# Side-chain changes in a nanobody directed at a darcynin family protein

The target is a darcynin family protein from Streptomycetaceae, and the sequence used may represent a single domain of it. The site combines a helical surface, a neighbouring strand and the loops around them. All structures and binding outcomes described here come from computation, not from measurement.

Target sequence: MTYTILLTCDFAPSWLAFSRAERKRYRAEHVLPVFARHAGRITARFYDSESFHAEFSDLIRLETERLEHYFLLIEELRDCPLLVEGHVELRESFIAVENGYRVIPEAVLGTPTDTAARRSTDKELI

Starting nanobody (VHH, 125 residues): QVQLVESGGGSVQAGGSLRLSCAASGQTSNIEMFGWFRQAPGKEREGVAALNTEYGTTYYADSVKGRFTVSLDNAKNTVYLQMNSLKPEDTALYYCAAMLDDDDEGSVNDFFQYWGQGTQVTVSA

Here is the predicted structure of the unmutated complex.
Amino acid sequence: MTYTILLTCDFAPSWLAFSRAERKRYRAEHVLPVFARHAGRITARFYDSESFHAEFSDLIRLETERLEHYFLLIEELRDCPLLVEGHVELRESFIAVENGYRVIPEAVLGTPTDTAARRSTDKELI
Amino acid sequence: QVQLVESGGGSVQAGGSLRLSCAASGQTSNIEMFGWFRQAPGKEREGVAALNTEYGTTYYADSVKGRFTVSLDNAKNTVYLQMNSLKPEDTALYYCAAMLDDDDEGSVNDFFQYWGQGTQVTVSA
């Protein structure tokens, strides 16, 4: 069973106030290592918004066979300086299952995610 | 666009050493990170070590810290994994992977886009 997770991120003014070079170094030192440690078990795809030019994605798509890999990755991300210092905030996660019309037991879903926003008719994220 | 070729695998006794090499060719100037991964039979693939090419930052799995060292030879576009004090549980197929720098052509970016075919490491008791 393959789980797909969509993470959305908000950028604080403090992050956008860094120079481009500072953001790239910060990403390389504190963010990329988290994804690298999990890359064998989680595939990550980064979507960049041109509106921010933030040197970090505002939408990340993760795929994994086991949700515990996602929970471990998220715990590591929450502990990295990027999130601890409040430069980026993880806003929402949305979890989907391949063949998602099959009901997932609530025990599996009850841990991770409520999708907060009803999407408009816009098809960008969905 | 990038090809990765691992070498240096083989059989050793526990306590021995091996040095793996991963030669990169093609459009290598855009590589931001190299990674070493391994997969033992019946297990999931796991990250072993990684190196950021711009800042020289290295990362290691807890199971290999102090025993394995990743390094880069920029002149040869070759990343190495020095494996010391090998244990039977290090037996696996070892893969090299590369992450390219951000590209502005508007497509999605996978974290590691290029992977080698793997080189076998076997550690006997």

Residues are numbered sequentially along each chain, without an antibody numbering scheme. Changes are always in the nanobody, and target residues are identified as such. Each candidate is made from, and compared with, the best design so far, called the parent.

In the starting model, CDR2 lies along the target's helical surface, and CDR3 reaches both that surface and the strand. In CDR1, E32 forms a salt bridge with target R27 and M33 touches target L32. The framework also takes part: F37 meets target A39 and G40, while E44 pairs with target R66 and hydrogen-bonds to target H69.

## CDR3 between helix and strand

The first candidate combines D110T and F111Y in CDR3. D110 only grazes target A44, whereas F111 rests against a hydrophobic patch formed by target L32, F35, A36, A39 and F46. The candidate scores below the parent, and its placement on the target is uncertain. A tyrosine hydroxyl may be hard to accommodate among nonpolar side chains, but its effect cannot be separated from that of D110T.

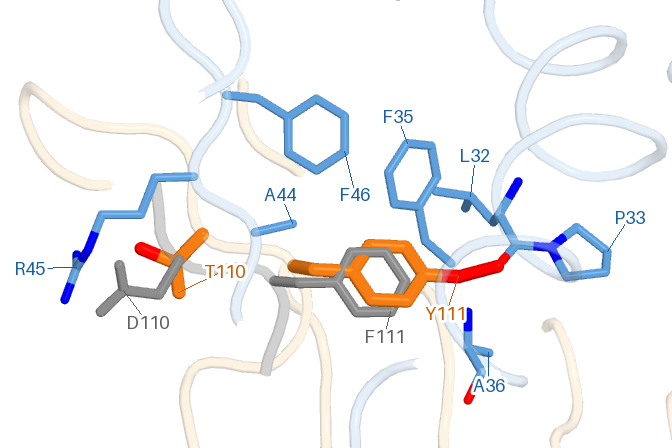
F111Y and D110T near target L32, F35, A44 and F46, with old side chains in gray, new ones in orange and target residues in blue. These views use one predicted model apiece and draw its polar contacts as dashes; some don't hold up in repeat predictions, and the text doesn't count them.

The next candidate carries Y59I, N109D and F111N. In CDR2, Y59 hydrogen-bonds to the backbone of target A28 and leans on target P33. N109 brushes target A44 and R45, and F111 occupies the hydrophobic patch. The combination is expected to reduce affinity and yields no reliable binding geometry. Placing a polar amide in the patch is one plausible cost.

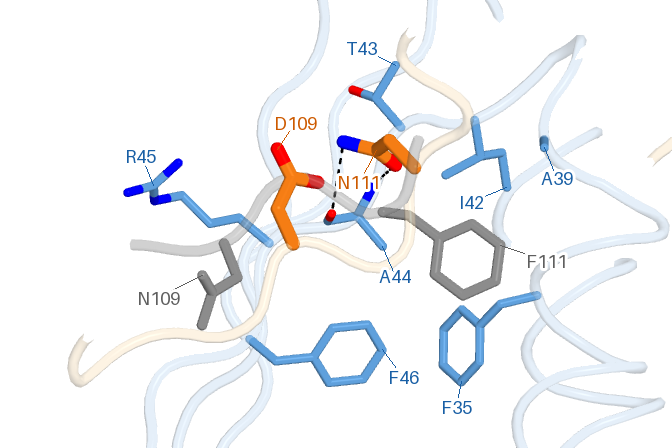
F111N and N109D beside target F35, A44, R45 and F46.

F111V is then tested alone, exchanging the aromatic ring in the patch for a small branched side chain. It scores below the parent, with no dependable model of the complex. Valine is still hydrophobic, so in this parent the lost bulk may matter.

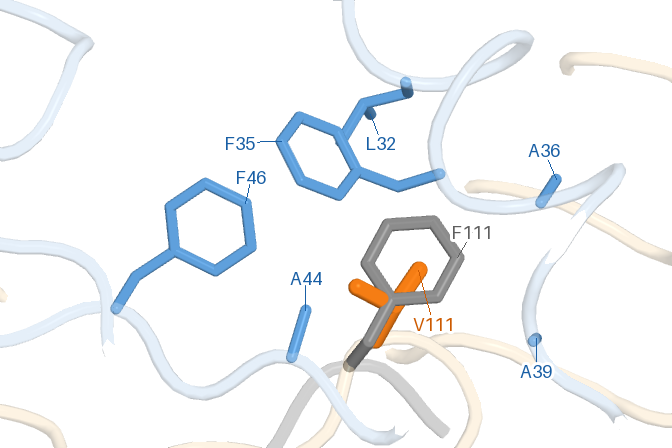
F111V among target L32, F35, A36, A39 and F46.

## CDR2 and the acidic stretch of CDR3

Y55R, V108E and D110G are introduced together. Y55 in CDR2 lies across target K24, R25 and A28, V108 rests on target R45, and D110 lightly touches target A44. This candidate scores far below the parent and cannot be placed with confidence. Arginine beside target K24 and R25 could be repelled, and glycine could loosen CDR3, though neither effect is isolated.

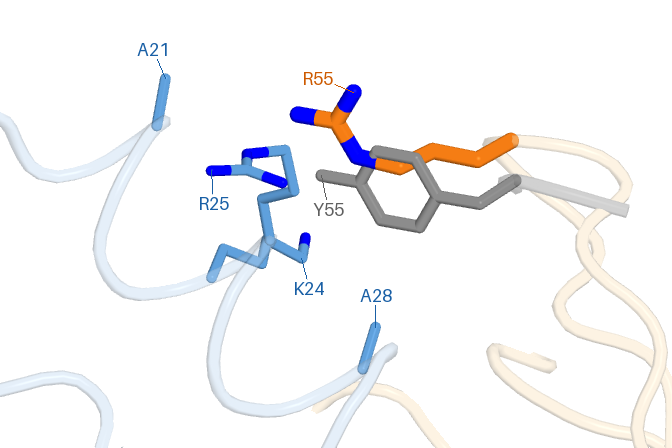
Y55R next to target A21, K24, R25 and A28.

D102E lengthens an acidic CDR3 residue that has no stable contact with the target. The candidate scores about level with the parent, which is retained. The glutamate forms a salt bridge with target R27 but also approaches target E55, so attraction and repulsion may cancel. Framework E44 additionally settles against target H69.

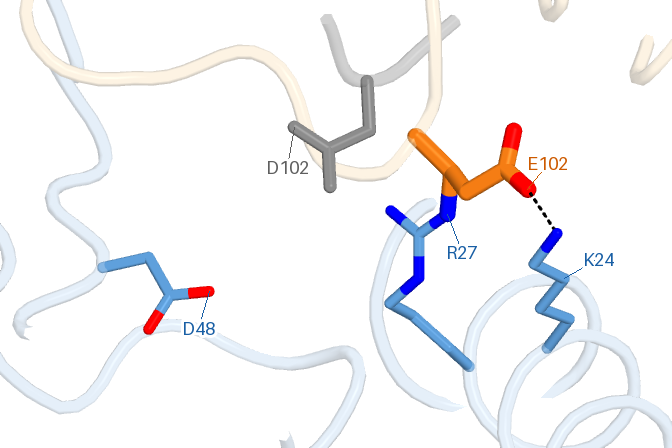
D102E with target K24, R27 and D48.

D102A, V108S and F111V alter the non-contacting aspartate, the valine on target R45 and the phenylalanine in the patch. Together they are expected to reduce affinity, and the binding geometry is again unresolved. F111V alone already scores below this parent, so little can be concluded about the other two changes.

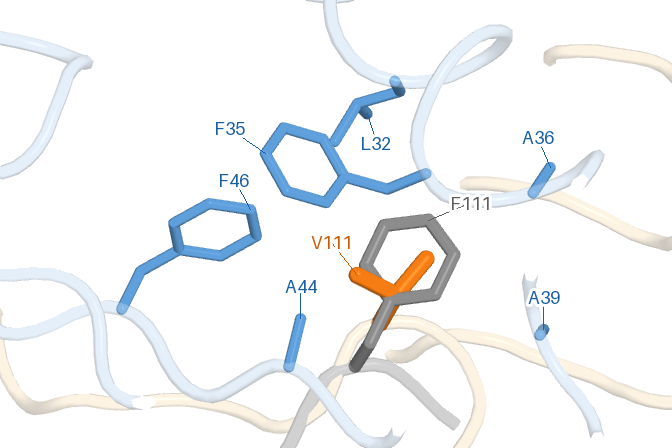
F111V facing target L32, F35, A44 and F46.

D110E adds a methylene group to the aspartate that skims target A44. This change is expected to enhance affinity, and the candidate becomes the parent. E110 lies against target T43 and R45 on the strand, suggesting that the extra length brings the side chain onto a surface with a complementary charge. The gain comes even though nanobody D103 now sits near the like-charged target E55.

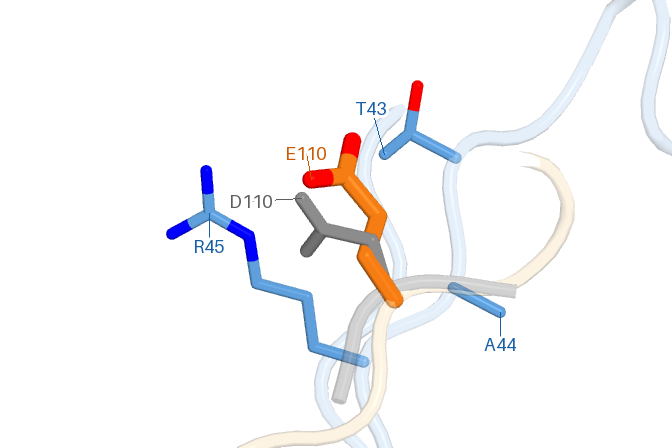
D110E alongside target T43, A44 and R45.

## The helical surface and the adjoining patch

E54S replaces a CDR2 glutamate that forms a salt bridge with target K24. The score is essentially unchanged, and E54 stays. Serine makes no lasting contact, but Y55 and Y59 gain hydrogen bonds to the backbone of target R25 and A28, respectively, while Y59 leaves target R37. The salt bridge may contribute little, or these adjustments may compensate for it.

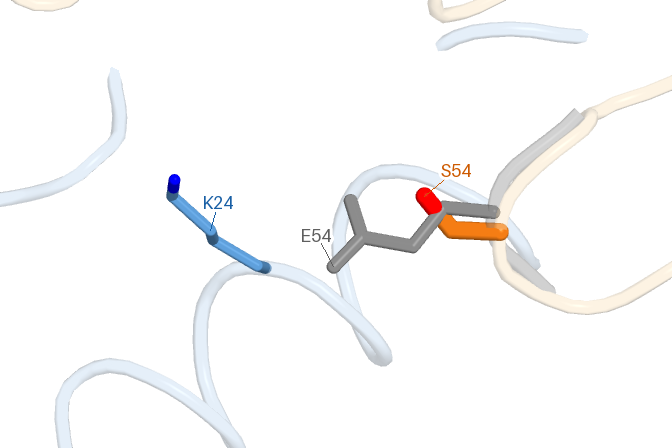
E54S and target K24.

The following candidate pairs T57V with F111V. T57 in CDR2 touches target E29. In the current parent, F111 contacts the patch and target A44, with which it also shares a backbone-to-backbone hydrogen bond. The candidate scores above the parent, and both changes are carried forward.

V57 stays on target E29. V111 keeps target F35, A44, F46 and the backbone bond but gives up target L32, A36 and A39, and nanobody M33 now reaches target A36. Since F111V alone scores below the starting design, its effect may depend on context: E110 or V57 could support a fit that needs less bulk. Alternatively, T57V may outweigh a continuing cost.

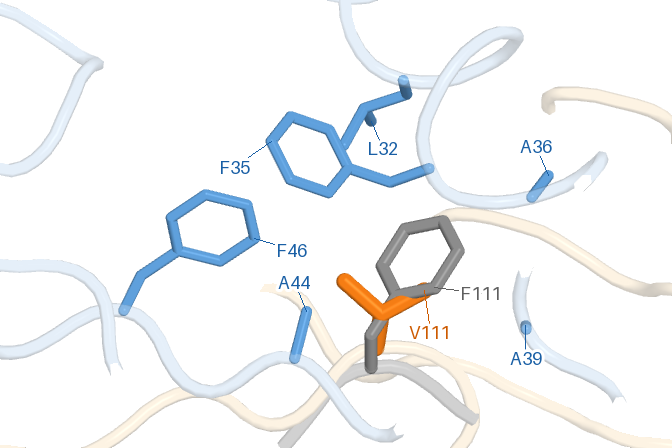
F111V with target L32, F35, A36, A44 and F46.

Y59K, D104K and F112R each introduce a positive charge. Y59 contacts target P33 and R37, D104 has no consistent partner, and F112 in CDR3 covers target A36 and A39. A large reduction in affinity is expected, and no trustworthy pose emerges. Repulsion from target R37 and the loss of nonpolar cover over the alanines are both reasonable explanations.

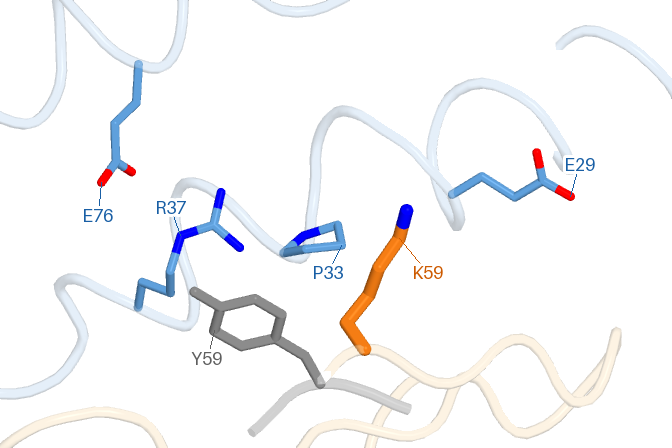
Y59K near target E29, P33, R37 and E76.

## CDR3 beyond the strand, with CDR1 and CDR2

E32D, E105R and S107A come next. E32 pairs with target R27, while in CDR3 E105 rests on target F52 and S107 grazes target F46. The result scores far below the parent. D32 makes only marginal contact with target R27, probably because it is too short to hold the salt bridge. R105 merely brushes target D48 and E50, A107 has no steady partner, and M33 loses target A36. Several contacts weaken at once, so the cost cannot be assigned to one change.

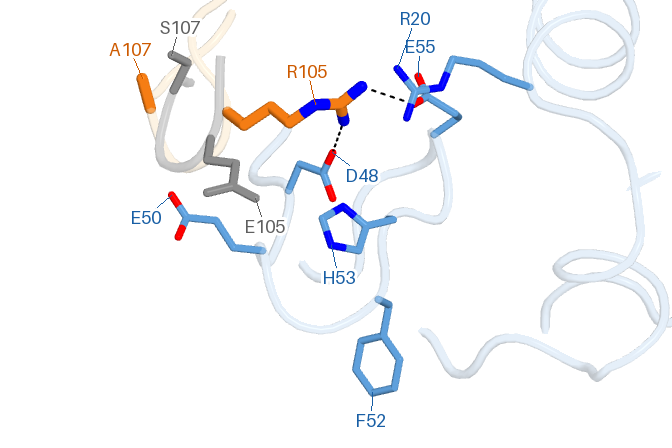
E105R and S107A near target D48, E50, F52 and H53.

Another candidate combines V57H, E105K and S107R, at positions that touch target E29, F52 and, faintly, F46, respectively. It scores below the parent. H57 remains on target E29, but K105 only skims target H53 and R107 finds no stable contact. Y59 regains its hydrogen bond to target A28. However, nanobody N52 loses target A28, Y55 loses target K24, and framework R45 loses a backbone hydrogen bond with target R41. Added positive charge may unsettle binding to this largely basic site.

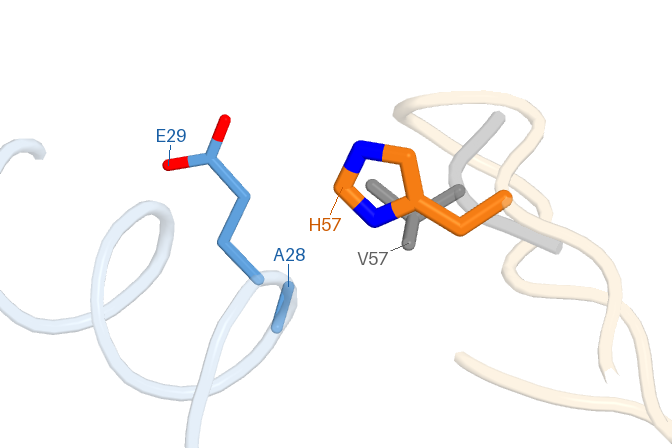
V57H beside target A28 and E29.

V57L, Y59D and S107D replace the valine on target E29, the tyrosine on target P33 and R37, and the serine at the edge of target F46. This set is expected to enhance affinity and defines the new parent. L57 spans target A28 and E29, although nanobody N52 loses target A28. D59 keeps target P33 and forms a salt bridge with target R37, while D107 lightly touches target F46, Y47 and D48. The new charge pair and the longer reach of leucine are likely contributors, but neither is tested alone.

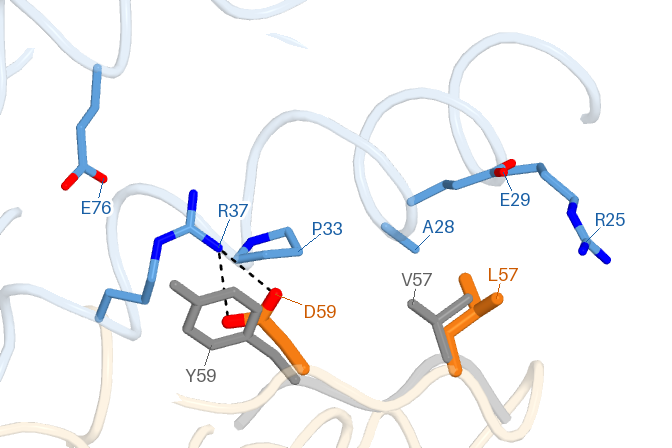
Y59D and V57L with target A28, E29, P33 and R37.

## Aromatic contacts in CDR2 and CDR3

Y55G and F112Y change the ring lying across target K24, R25 and A28 and the ring covering target A36 and A39. The pair scores below the parent. Y112 preserves its contacts, whereas G55 has no persistent ones, and the salt bridge from E54 to target K24 disappears. Because E54S is about neutral in an earlier parent, the missing ring is a more likely cause than the missing salt bridge.

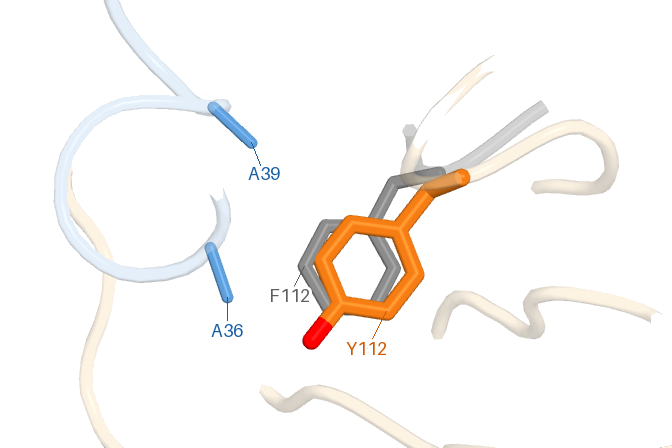
F112Y over target A36 and A39.

N109W and F112W place tryptophans in CDR3. N109 shares a backbone-to-backbone hydrogen bond with target F46, and F112 sits on target A36 and A39. The changes are expected to reduce affinity sharply. W109 keeps the backbone bond and adds contact with target L32 and F46, and W112 still covers the alanines. Yet M33, F37 and V111 lose target A36, G40 and F35, respectively, suggesting that the larger rings prop the surfaces apart.

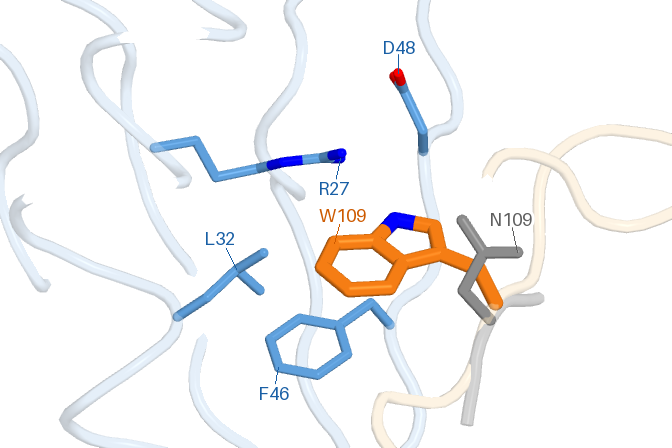
N109W among target R27, L32, F46 and D48.

Y55W and D59E enlarge the ring on target K24, R25 and A28 and lengthen the aspartate that meets target P33 and R37. This candidate scores far below the parent. Both new residues keep the same partners, including the salt bridge, so the contacts do not explain the loss.

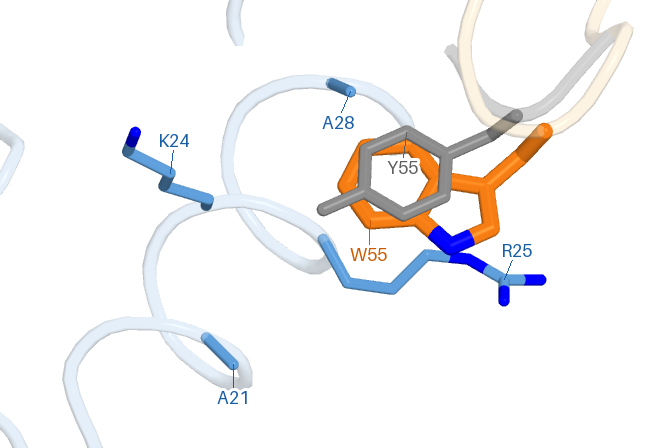
Y55W against target A21, K24, R25 and A28.

## The resulting interface

The best design overall carries T57L, Y59D, S107D, D110E and F111V. It scores far above the starting nanobody, and its modelled interface is moderately confident.

Final nanobody: QVQLVESGGGSVQAGGSLRLSCAASGQTSNIEMFGWFRQAPGKEREGVAALNTEYGLTDYADSVKGRFTVSLDNAKNTVYLQMNSLKPEDTALYYCAAMLDDDDEGDVNEVFQYWGQGTQVTVSA

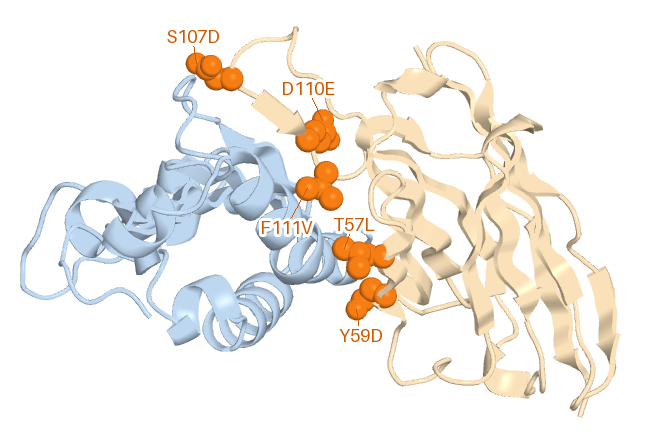
The final complex, with the target in pale blue, the nanobody in pale orange and side chains that differ from the start as orange spheres.

The predictions favor acidic side chains opposite the target's basic residues. In the final model, E32 pairs with target R27, E44 with target R66, D59 with target R37, E110 with target R45, and both E54 and D101 with target K24. Length appears to matter: glutamate is preferred over aspartate at 110, the one such gain shown by a single change, while the best design keeps glutamate at 32 and aspartate at 59. An additional salt bridge is not enough in itself, as D102E shows beside target E55.

The predictions also favor moderately sized, largely nonpolar side chains on the helical surface and the patch. These are tyrosine at 55 over target K24, R25 and A28, leucine at 57 on target A28 and E29, and phenylalanine at 112 on target A36 and A39, supported by M33, F37 and M99. Position 111 suits a hydrophobic residue against target F35 and F46, with valine succeeding only alongside other changes. The backbones of 109 and 111 hydrogen-bond to target F46 and A44, anchoring CDR3 to the strand.

Features to avoid, all inferred from combined changes, are new lysines or arginines in CDR2 and CDR3, polar groups at 111, removal of the ring at 55, and tryptophan at 55, 109 or 112.